Design review of a nanobody against the UPF0235 protein KC474_07105

The surface this nanobody covers is mostly small and nonpolar. Helices supply alanines and a leucine, and nearby loops add valine, proline and threonine. At one edge an arginine and a lysine bring positive charge, and elsewhere a helix offers a glutamate and a glutamine. The target is the UPF0235 protein KC474_07105 from an unclassified cyanobacterium. Every structure and every effect described here is computed; no experiment has yet tested any of them.

Target sequence: MIVVRSYKTGALLPVKVVPNSSQSCIDVPEAGDTALRVRVQAVPDKGQANTAVCRLLASVLAVPKQSVVVHRGQTSRQKQIWVSTLTPAQVLEALHAAIGGEGRLVLG
Starting nanobody sequence: QVQLQESGGGLVQAGGSLRLSCAASGNISGITVIGWYRQAPGKEREFVAGINSRIGTYADSVKGRFTISRDNAKNTVYLQMNSLKPEDTAVYYCAADVEREDPPYWGQGTQVTVSS

The predicted pose of the binder on its target:
């Protein structure tokens, strides 16, 4: 299960980054996943991949791109992403609408 | 360069409705998200609602009362505001995020005043 938690007035989303992908997209969650798998075309340079992940998530969530930042894991493919403009429930709703995966994302 | 023009603000009684418009012009092909923000006197500007090509998202305080929508033929985004409360009184701004550009483009704002 992928657990989305409150942080300040927003939400923390666990993400696993797959750089050097042929497309930028978010995978449908699978059984046993603990992080949302985000594929980006950017090379594995930390700054480029982080920027691409946050921009893709902001676009998918229909929120300002500056409200989506890496909270932890700046140098790791496993990251905690902070979405400052939505509650955890709102993040779940938006991701479900965009990619599906009912029952794989839960509130923490 | 993107230009945004808001319209539709005004004075309305509590419980009333208003519809705001945000017309986008210029080099609009790279816009990924258009959002509505508001700023009440003495407060920080806050996110209200955003829309991309597929979905709208809403701040918790307006969900169920406000609806964001778009008309692609007119390059215009709308914010339908129902069941207005005095707490909704603010200057409302639209802003556009453009792929690979910072900061976002902002409109000039339109005043919404909700009286008791």
């Amino acid at each position: 299960m992928i657990v989305v938690r409150s942080y300040k007035t927003g939400a923390l989303l666990p993400v696993k980054v797959v750089p050097n992908s042929s497309q930028s997209c978010i995978d449908v969650p699978e059984a046993g996943d603990t992080a949302l798998r985000v594929r980006v075309q950017a090379v594995p340079d930390k700054g480029q991949a982080n920027t691409a992940v946050c921009r893709l998530l902001a676009s998918v969530l229909a929120v300002p791109k500056q409200s989506v930042v890496v909270h932890r894991g700046q140098t790791s493919r496993q990251k905690q992403i902070w979405v400052s403009t939505l509650t955890p429930a709102q993040v779940l709703e938006a991701l479900h609408a965009a990619i599906g995966g009912e029952g794989r994302l839960v509130l923490g | 360069q993107v230009q945004l023009q808001e319209s539709g603000g005004g004075l309305v009684q509590a419980g009333g409705s208003l519809r705001l418009s945000c017309a986008a012009s210029g080099n609009i092909s790279g816009i990924t998200v258009i959002g509505w923000y508001r700023q009440a006197p003495g407060k920080e500007r806050e996110f209200v609602a955003g829309i991309n090509s597929r979905i709208g998202t809403y701040a918790d305080s307006v969900k169920g009362r406000f609806t964001i929508s778009r008309d692609n033929a007119k390059n215009t985004v709308y914010l339908q505001m129902n069941s207005l409360k005095p707490e909704d009184t603010a200057v409302y701004y639209c802003a556009a995020d453009v792929e690979r550009e910072d900061p976002p483009y902002w409109g000039q704002g339109t005043q919404v005043t909700v009286s008791s």

Residues are numbered sequentially along each chain, not by an antibody scheme. In the starting model, the binder's CDR2 lies along the target's helices. Asn52 and Thr57 use their side chains to hydrogen-bond to the target's backbone, at Ser59 and Val60 and at Leu61 and Ala62 respectively. The framework residues Tyr37 and Phe47 rest against Pro64, and Phe47 also meets Thr85. CDR3 gathers around Lys65, where Asp102 forms salt bridges with both Lys65 and Arg55. This design is the first parent sequence, and each trial is compared with the parent sequence of the moment.

Trial 1 makes the mutation I55L in CDR2. Predicted binding is unchanged, and the parent sequence stays as it is. Ile55 touches the target's Ala94, whereas Leu55 touches Ala97 and Ala98. Both side chains are nonpolar and equal in size, which probably explains why trading one set of alanines for another costs nothing.

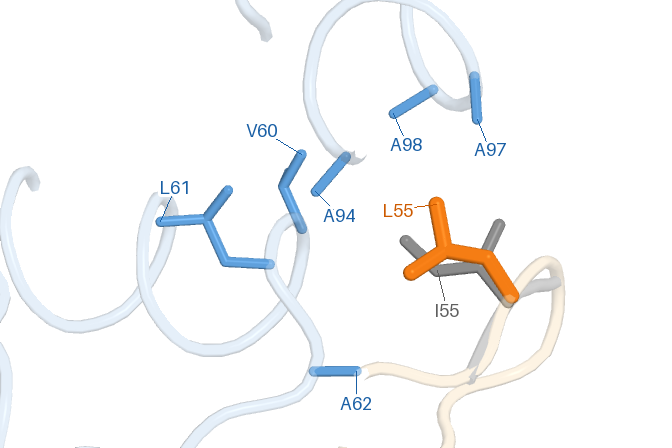
Close-up of I55L, with the old side chain in gray, the new one in orange, and target residues including Ala94, Ala97 and Ala98 in blue. Each close-up shows one of several predicted models, with close polar atoms joined by dashes; a bond that most other predictions lack is treated as absent in the text.

Trial 2 combines T57M in CDR2 with D102H in CDR3. Predicted binding is reduced, so neither mutation is kept. Thr57 gives up its side-chain hydrogen bonds to the backbone of Leu61 and Ala62, and Met57 instead touches Ala62, Leu86 and Ala94. His102 still touches Lys65, but the salt bridges from Asp102 to Arg55 and Lys65 are gone. Losing a negative charge beside two positive residues may contribute, though the pair leaves each mutation's share unknown.

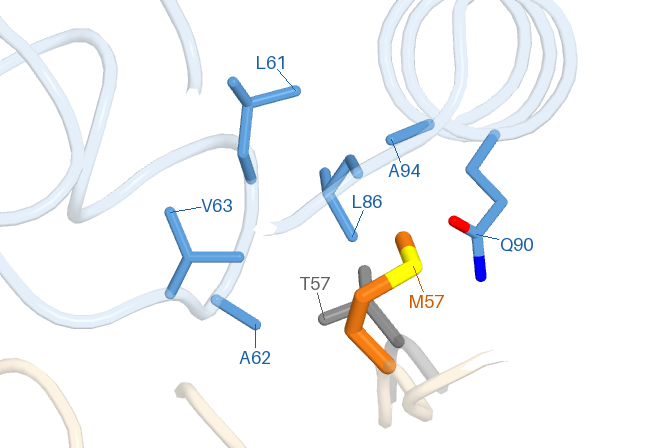
Close-up of T57M, with target residues including Ala62, Leu86 and Ala94.

Trial 3 tests R54M, also in CDR2. The model sees no real change in predicted binding, and the parent sequence keeps Arg54. That arginine's side chain hydrogen-bonds to the backbone of Ala97 and Ala98 and lies against Ala98, while Met54 makes only slight contact with Ala97. The arginine's bonds therefore seem to add little to the prediction.

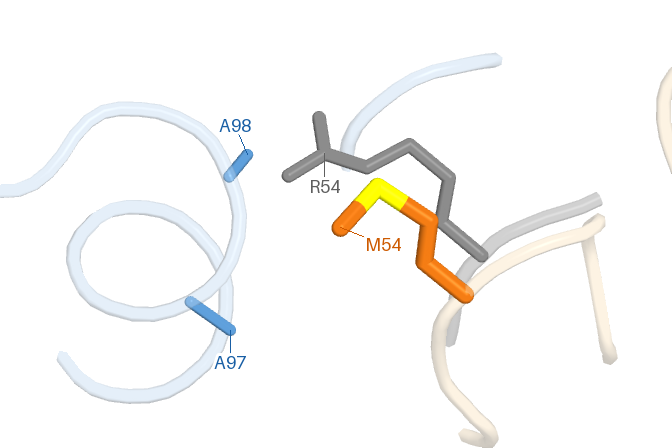
Close-up of R54M, with the target's Ala97 and Ala98.

Trial 4 returns to position 57 with T57P alone. Predicted binding is reduced, and Thr57 remains. Pro57 cannot make the threonine's side-chain hydrogen bonds to the backbone of Leu61 and Ala62; it touches Ala62 and Leu86 instead, and the neighboring Ile55 gains contact with Leu61. Polar bonds are exchanged for nonpolar contact, but the contacts alone do not show why the exchange is unfavorable.

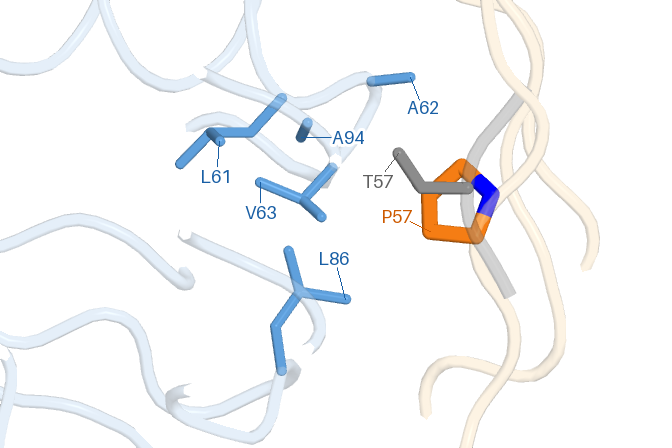
Close-up of T57P, with target residues including Leu61, Ala62 and Leu86.

Trial 5 pairs T57V in CDR2 with R100G in CDR3. Predicted binding is improved, and both mutations enter the parent sequence. Val57 loses the hydrogen bonds of Thr57 but sits against Ala62 and Leu86. Arg100 only grazes Arg55 and Lys65, and Gly100 has no lasting contact with the target. Valine is close to threonine in size but nonpolar, which plausibly suits this patch; removing a positive charge near two others could also help. The trial cannot separate the two.

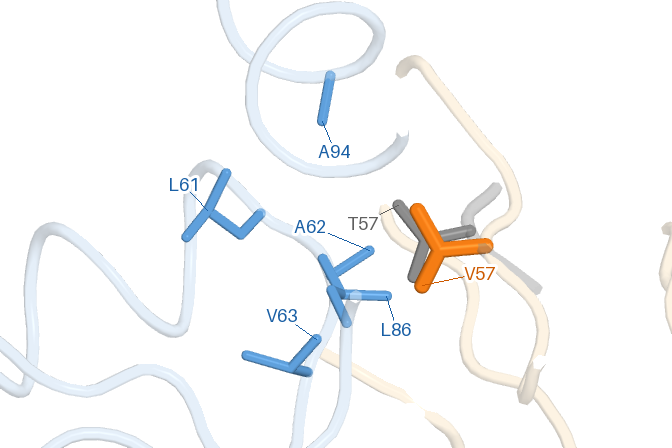
Close-up of T57V, with target residues including Ala62 and Leu86.

Trial 6 makes D97E in CDR3. With this single mutation predicted binding is improved again, and Glu97 joins the parent sequence. Asp97 touches Lys65 and hydrogen-bonds through its side chain to that residue's backbone. Glu97 keeps both interactions, reaches Pro64, and adds a salt bridge with Lys65. Elsewhere, the binder's Asp60 gains contact with Thr87. The likely reason is length: glutamate carries the same charge on a longer side chain.

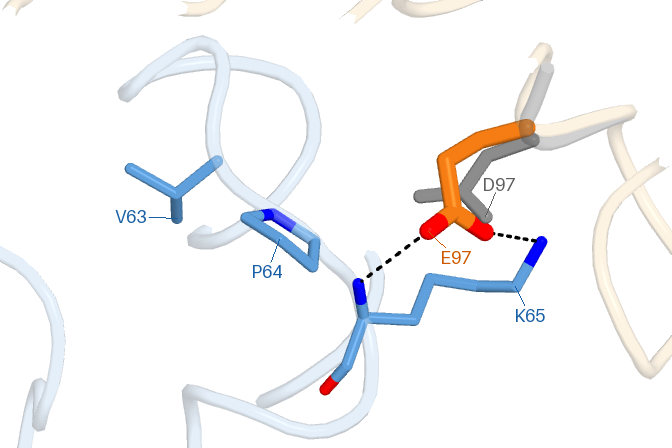
Close-up of D97E, with the target's Val63, Pro64 and Lys65.

Trial 7 joins Y58Q, at the end of CDR2, to E101P in CDR3. Predicted binding is improved, and the parent sequence takes up both. Residue 58 bonds to Gln90 through its own backbone, and that bond survives the change of side chain. Glu101 loses its backbone bond to Lys65, leaving Pro101 with marginal contact to Arg55 and Lys65, while the backbones of Gly100 and Asp102 now bond to Lys65. Phe47 also gains Val63. Against this, the salt bridges of Glu97 and Asp102 disappear. The contacts point both ways, so they do not settle why the pair is favored.

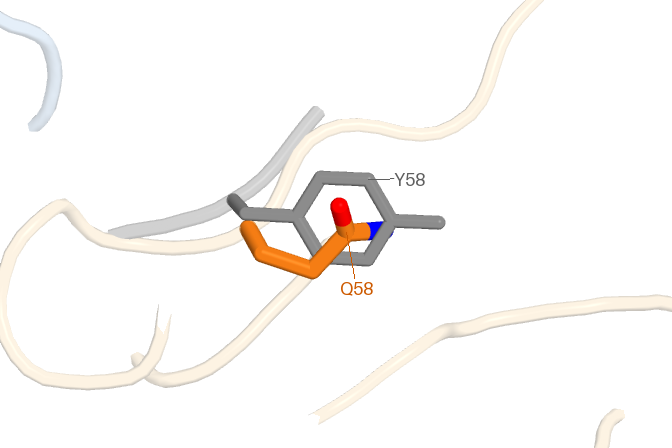
Close-up of Y58Q, where no target residue lies close enough to be drawn.

Trial 8 combines V33P in CDR1 with R54H in CDR2. Predicted binding is reduced, and both are dropped. Pro33 touches Ser59 and Ala62 just as Val33 does, and His54 makes firmer contact with Ala98 than Arg54, which only brushes Ala97 and Ala98. In CDR3, Glu97 regains its salt bridge with Lys65 but leaves Pro64, and Pro101 meets Arg55. Nothing in these contacts accounts for the loss, and the two mutations cannot be told apart.

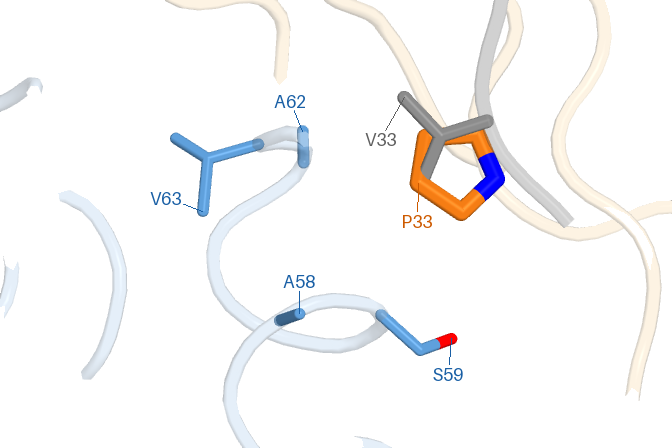
Close-up of V33P, with target residues including Ser59 and Ala62.

Trial 9 tries I51L in CDR2 together with P101M in CDR3. The pair leaves predicted binding reduced, so the parent sequence stands. Residue 51 makes the same faint contact with Ala62 either way. Met101 forms a backbone bond to Lys65, but Gly100 and Asp102 lose theirs. Salt bridges appear from Glu97 to Lys65 and from Asp102 to Arg55, while Glu97 leaves Pro64. The rearranged CDR3 may be less favorable, though I51L cannot be ruled out as a cause.

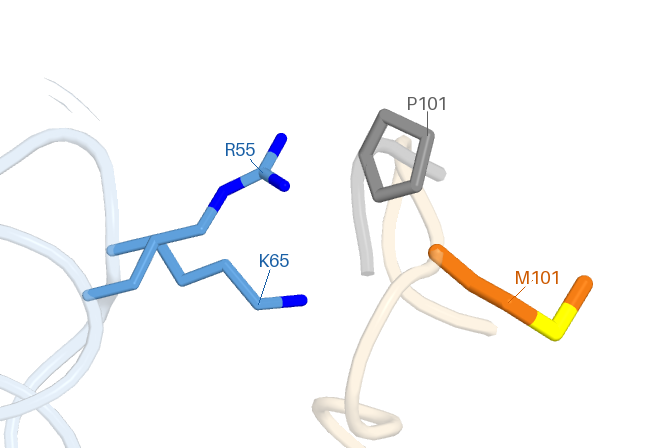
Close-up of P101M, with the target's Arg55 and Lys65.

Trial 10 shortens the CDR2 side chain with V57A. Predicted binding is greatly reduced, and Val57 stays. Valine lies against Ala62 and Leu86; alanine makes only marginal contact with Leu61 and Leu86. Since this mutation stands alone, the loss belongs to position 57, and the likely reason is that alanine is too small to fill the space.

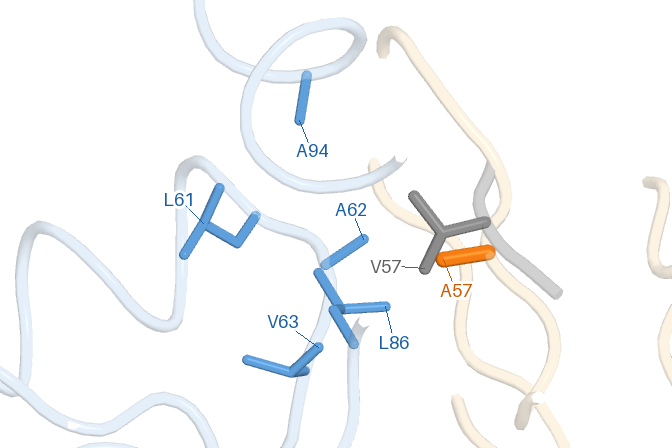
Close-up of V57A, with target residues including Leu61, Ala62 and Leu86.

Trial 11 pairs I55V in CDR2 with E97Y in CDR3. Predicted binding is greatly reduced, and neither is adopted. In the parent sequence, Ile55 touches Ala94, while Glu97 touches Pro64 and Lys65 and bonds through its side chain to the backbone of Lys65. The model of the variant is too uncertain to say what replaces these contacts. Tyrosine lacks glutamate's negative charge, which may matter beside a lysine, but the pair hides which mutation does the harm.

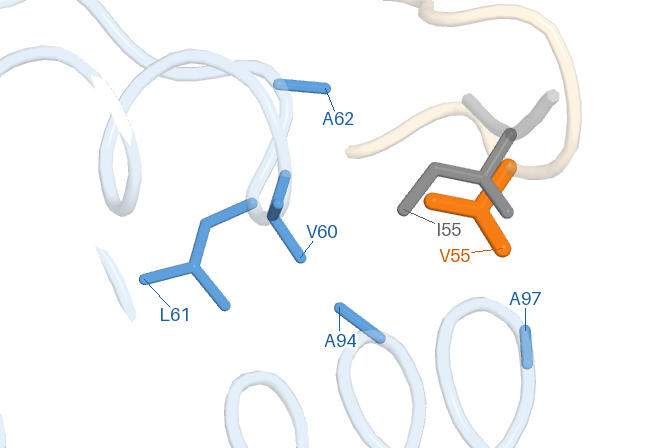
Close-up of I55V, with target residues including Ala62, Ala94 and Ala97.

Trial 12 changes two lightly engaged positions, with T32V in CDR1 and G50R in CDR2. The result is greatly reduced predicted binding, and both residues revert. Thr32 lies near Ser59 and Gly50 near Ala62, each with only slight contact. Again the variant has no reliable modelled placement. A large, charged arginine in place of glycine beside a small nonpolar residue is a plausible cause, but T32V is not excluded.

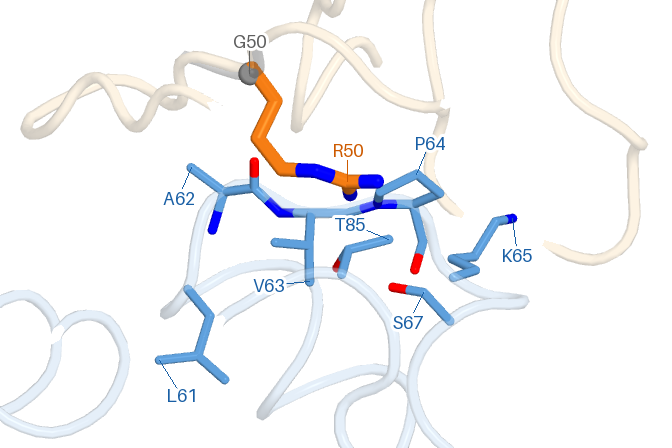
Close-up of G50R, the variant laid onto the earlier design's pose, with target residues including Ala62, Val63 and Pro64.

Trial 13 places a different large residue at the same CDR2 position, G50Y, on its own. Predicted binding is greatly reduced, and Gly50 is retained. Tyr50 makes many contacts, touching Val63, Pro64 and Thr85 and bonding through its side chain to the backbone of Thr85. Yet the whole binder shifts: Tyr37 loses Pro64, and Phe47 loses both Val63 and Pro64. Val33 moves onto those two residues, and Asn52 gains a bond to the backbone of Ala62. Tyrosine's bulk probably displaces the framework aromatics.

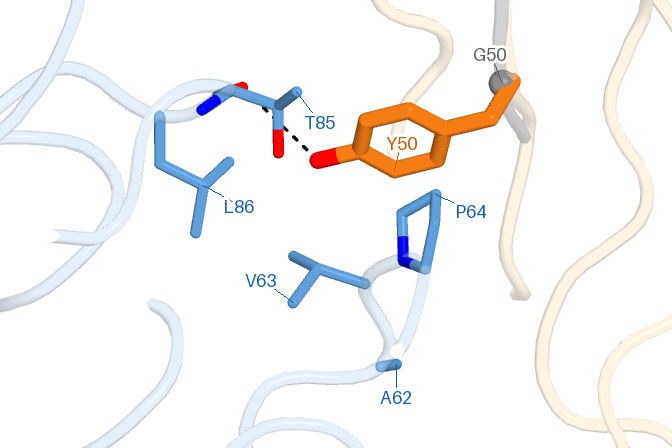
Close-up of G50Y, the old binder laid onto the new pose, with target residues including Val63, Pro64 and Thr85.

Trial 14 makes the modest CDR3 mutation V98I. Predicted binding is unchanged, and Val98 is kept. Residue 98 bonds to Lys65 through its backbone in both versions, so a slightly larger nonpolar side chain appears to make little difference.

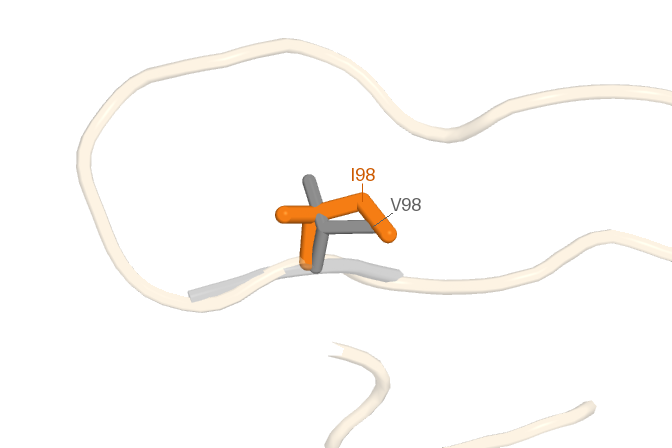
Close-up of V98I, where no target residue lies close enough to be drawn.

Trial 15 combines V57T with P101T, restoring threonine in CDR2 while altering CDR3. Predicted binding is reduced, and the parent sequence is untouched. Thr57 recovers its side-chain bonds to the backbone of Leu61 and Ala62 but gives up valine's contacts with Ala62 and Leu86. Thr101 bonds to Lys65 through its backbone, replacing the bonds from Gly100 and Asp102. Salt bridges return from Glu97 to Lys65 and from Asp102 to Arg55 and Lys65, while Glu97 leaves Pro64. More polar bonding does not bring a better prediction here, though the cause could lie at either position.

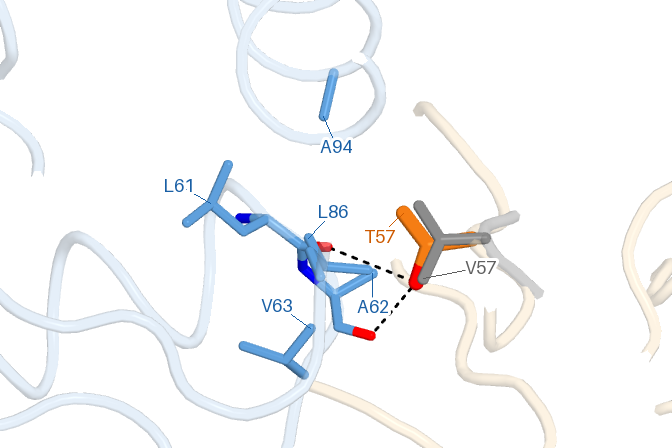
Close-up of V57T, with target residues including Leu61, Ala62 and Leu86.

Trial 16 enlarges the same CDR2 side chain with V57Y. Predicted binding is greatly reduced, and Val57 stays. Tyr57 touches Val63 and Leu86 and bonds through its side chain to the backbone of Ala62, and Glu97 regains its salt bridge with Lys65. However, Phe47 loses Val63 and Pro64. The aromatic ring is probably too large for the space that valine fills.

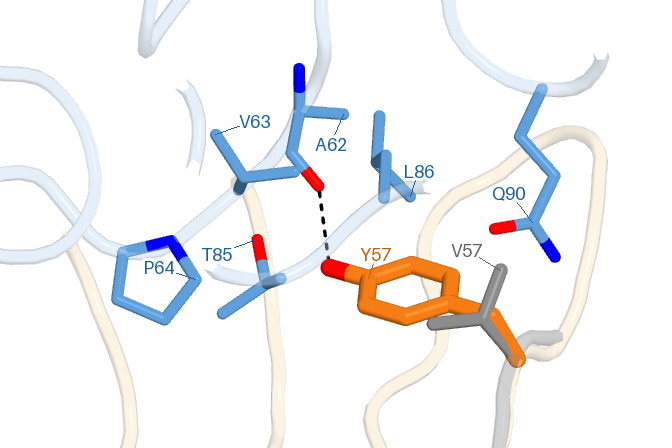
Close-up of V57Y, the old binder laid onto the new pose, with target residues including Ala62, Val63 and Leu86.

The overall best is therefore the parent sequence reached in trial 7, carrying T57V, Y58Q, D97E, R100G and E101P. Its predicted binding is greatly improved over the starting design, and its modelled interface is confident.

Final nanobody sequence: QVQLQESGGGLVQAGGSLRLSCAASGNISGITVIGWYRQAPGKEREFVAGINSRIGVQADSVKGRFTISRDNAKNTVYLQMNSLKPEDTAVYYCAAEVEGPDPPYWGQGTQVTVSS

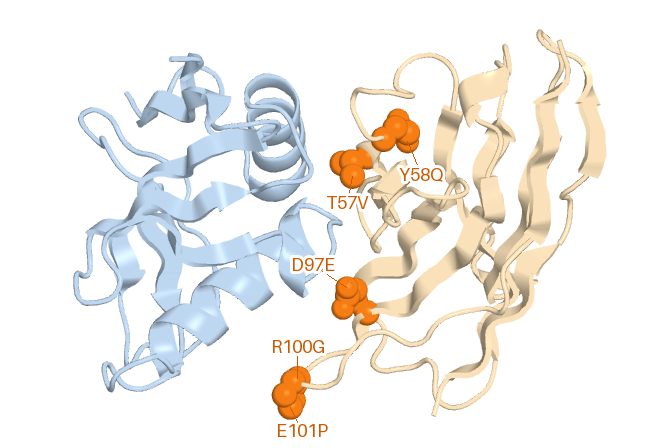
The whole final complex, with the target in pale blue, the binder in pale orange, and the side chains that differ from the start as orange spheres.

Taken together, the predictions favor a binder that fits closely against the target's small nonpolar surface. Position 57 is the clearest case. They favor valine, which meets Ala62 and Leu86; alanine and tyrosine each fail badly alone, and proline also does worse than the original threonine. Threonine and methionine look less suitable too, but were tested only beside other mutations. Position 50 should stay glycine, since tyrosine alone shifts the binder and arginine fares badly in a pair. Position 55 accepts isoleucine or leucine against the helix alanines, while valine remains unresolved.

Around Lys65, the predictions favor glutamate over aspartate at position 97. Its salt bridge is not a reliable guide, however, because it is absent from the final model and returns in several weaker variants. Backbone bonds from positions 98, 100 and 102 hold this edge, and position 98 tolerates valine or isoleucine. Glycine at 100 and proline at 101 belong to favored pairs, so their separate value is unproven. Tyr37, Phe47 and Asn52 were never mutated, but they carry contacts worth protecting: two aromatics near Pro64, and a polar side chain bonding to the backbone of Ser59 and Val60. The main thing to avoid is bulk that pushes Phe47 off Val63 and Pro64, even when it brings new contacts of its own.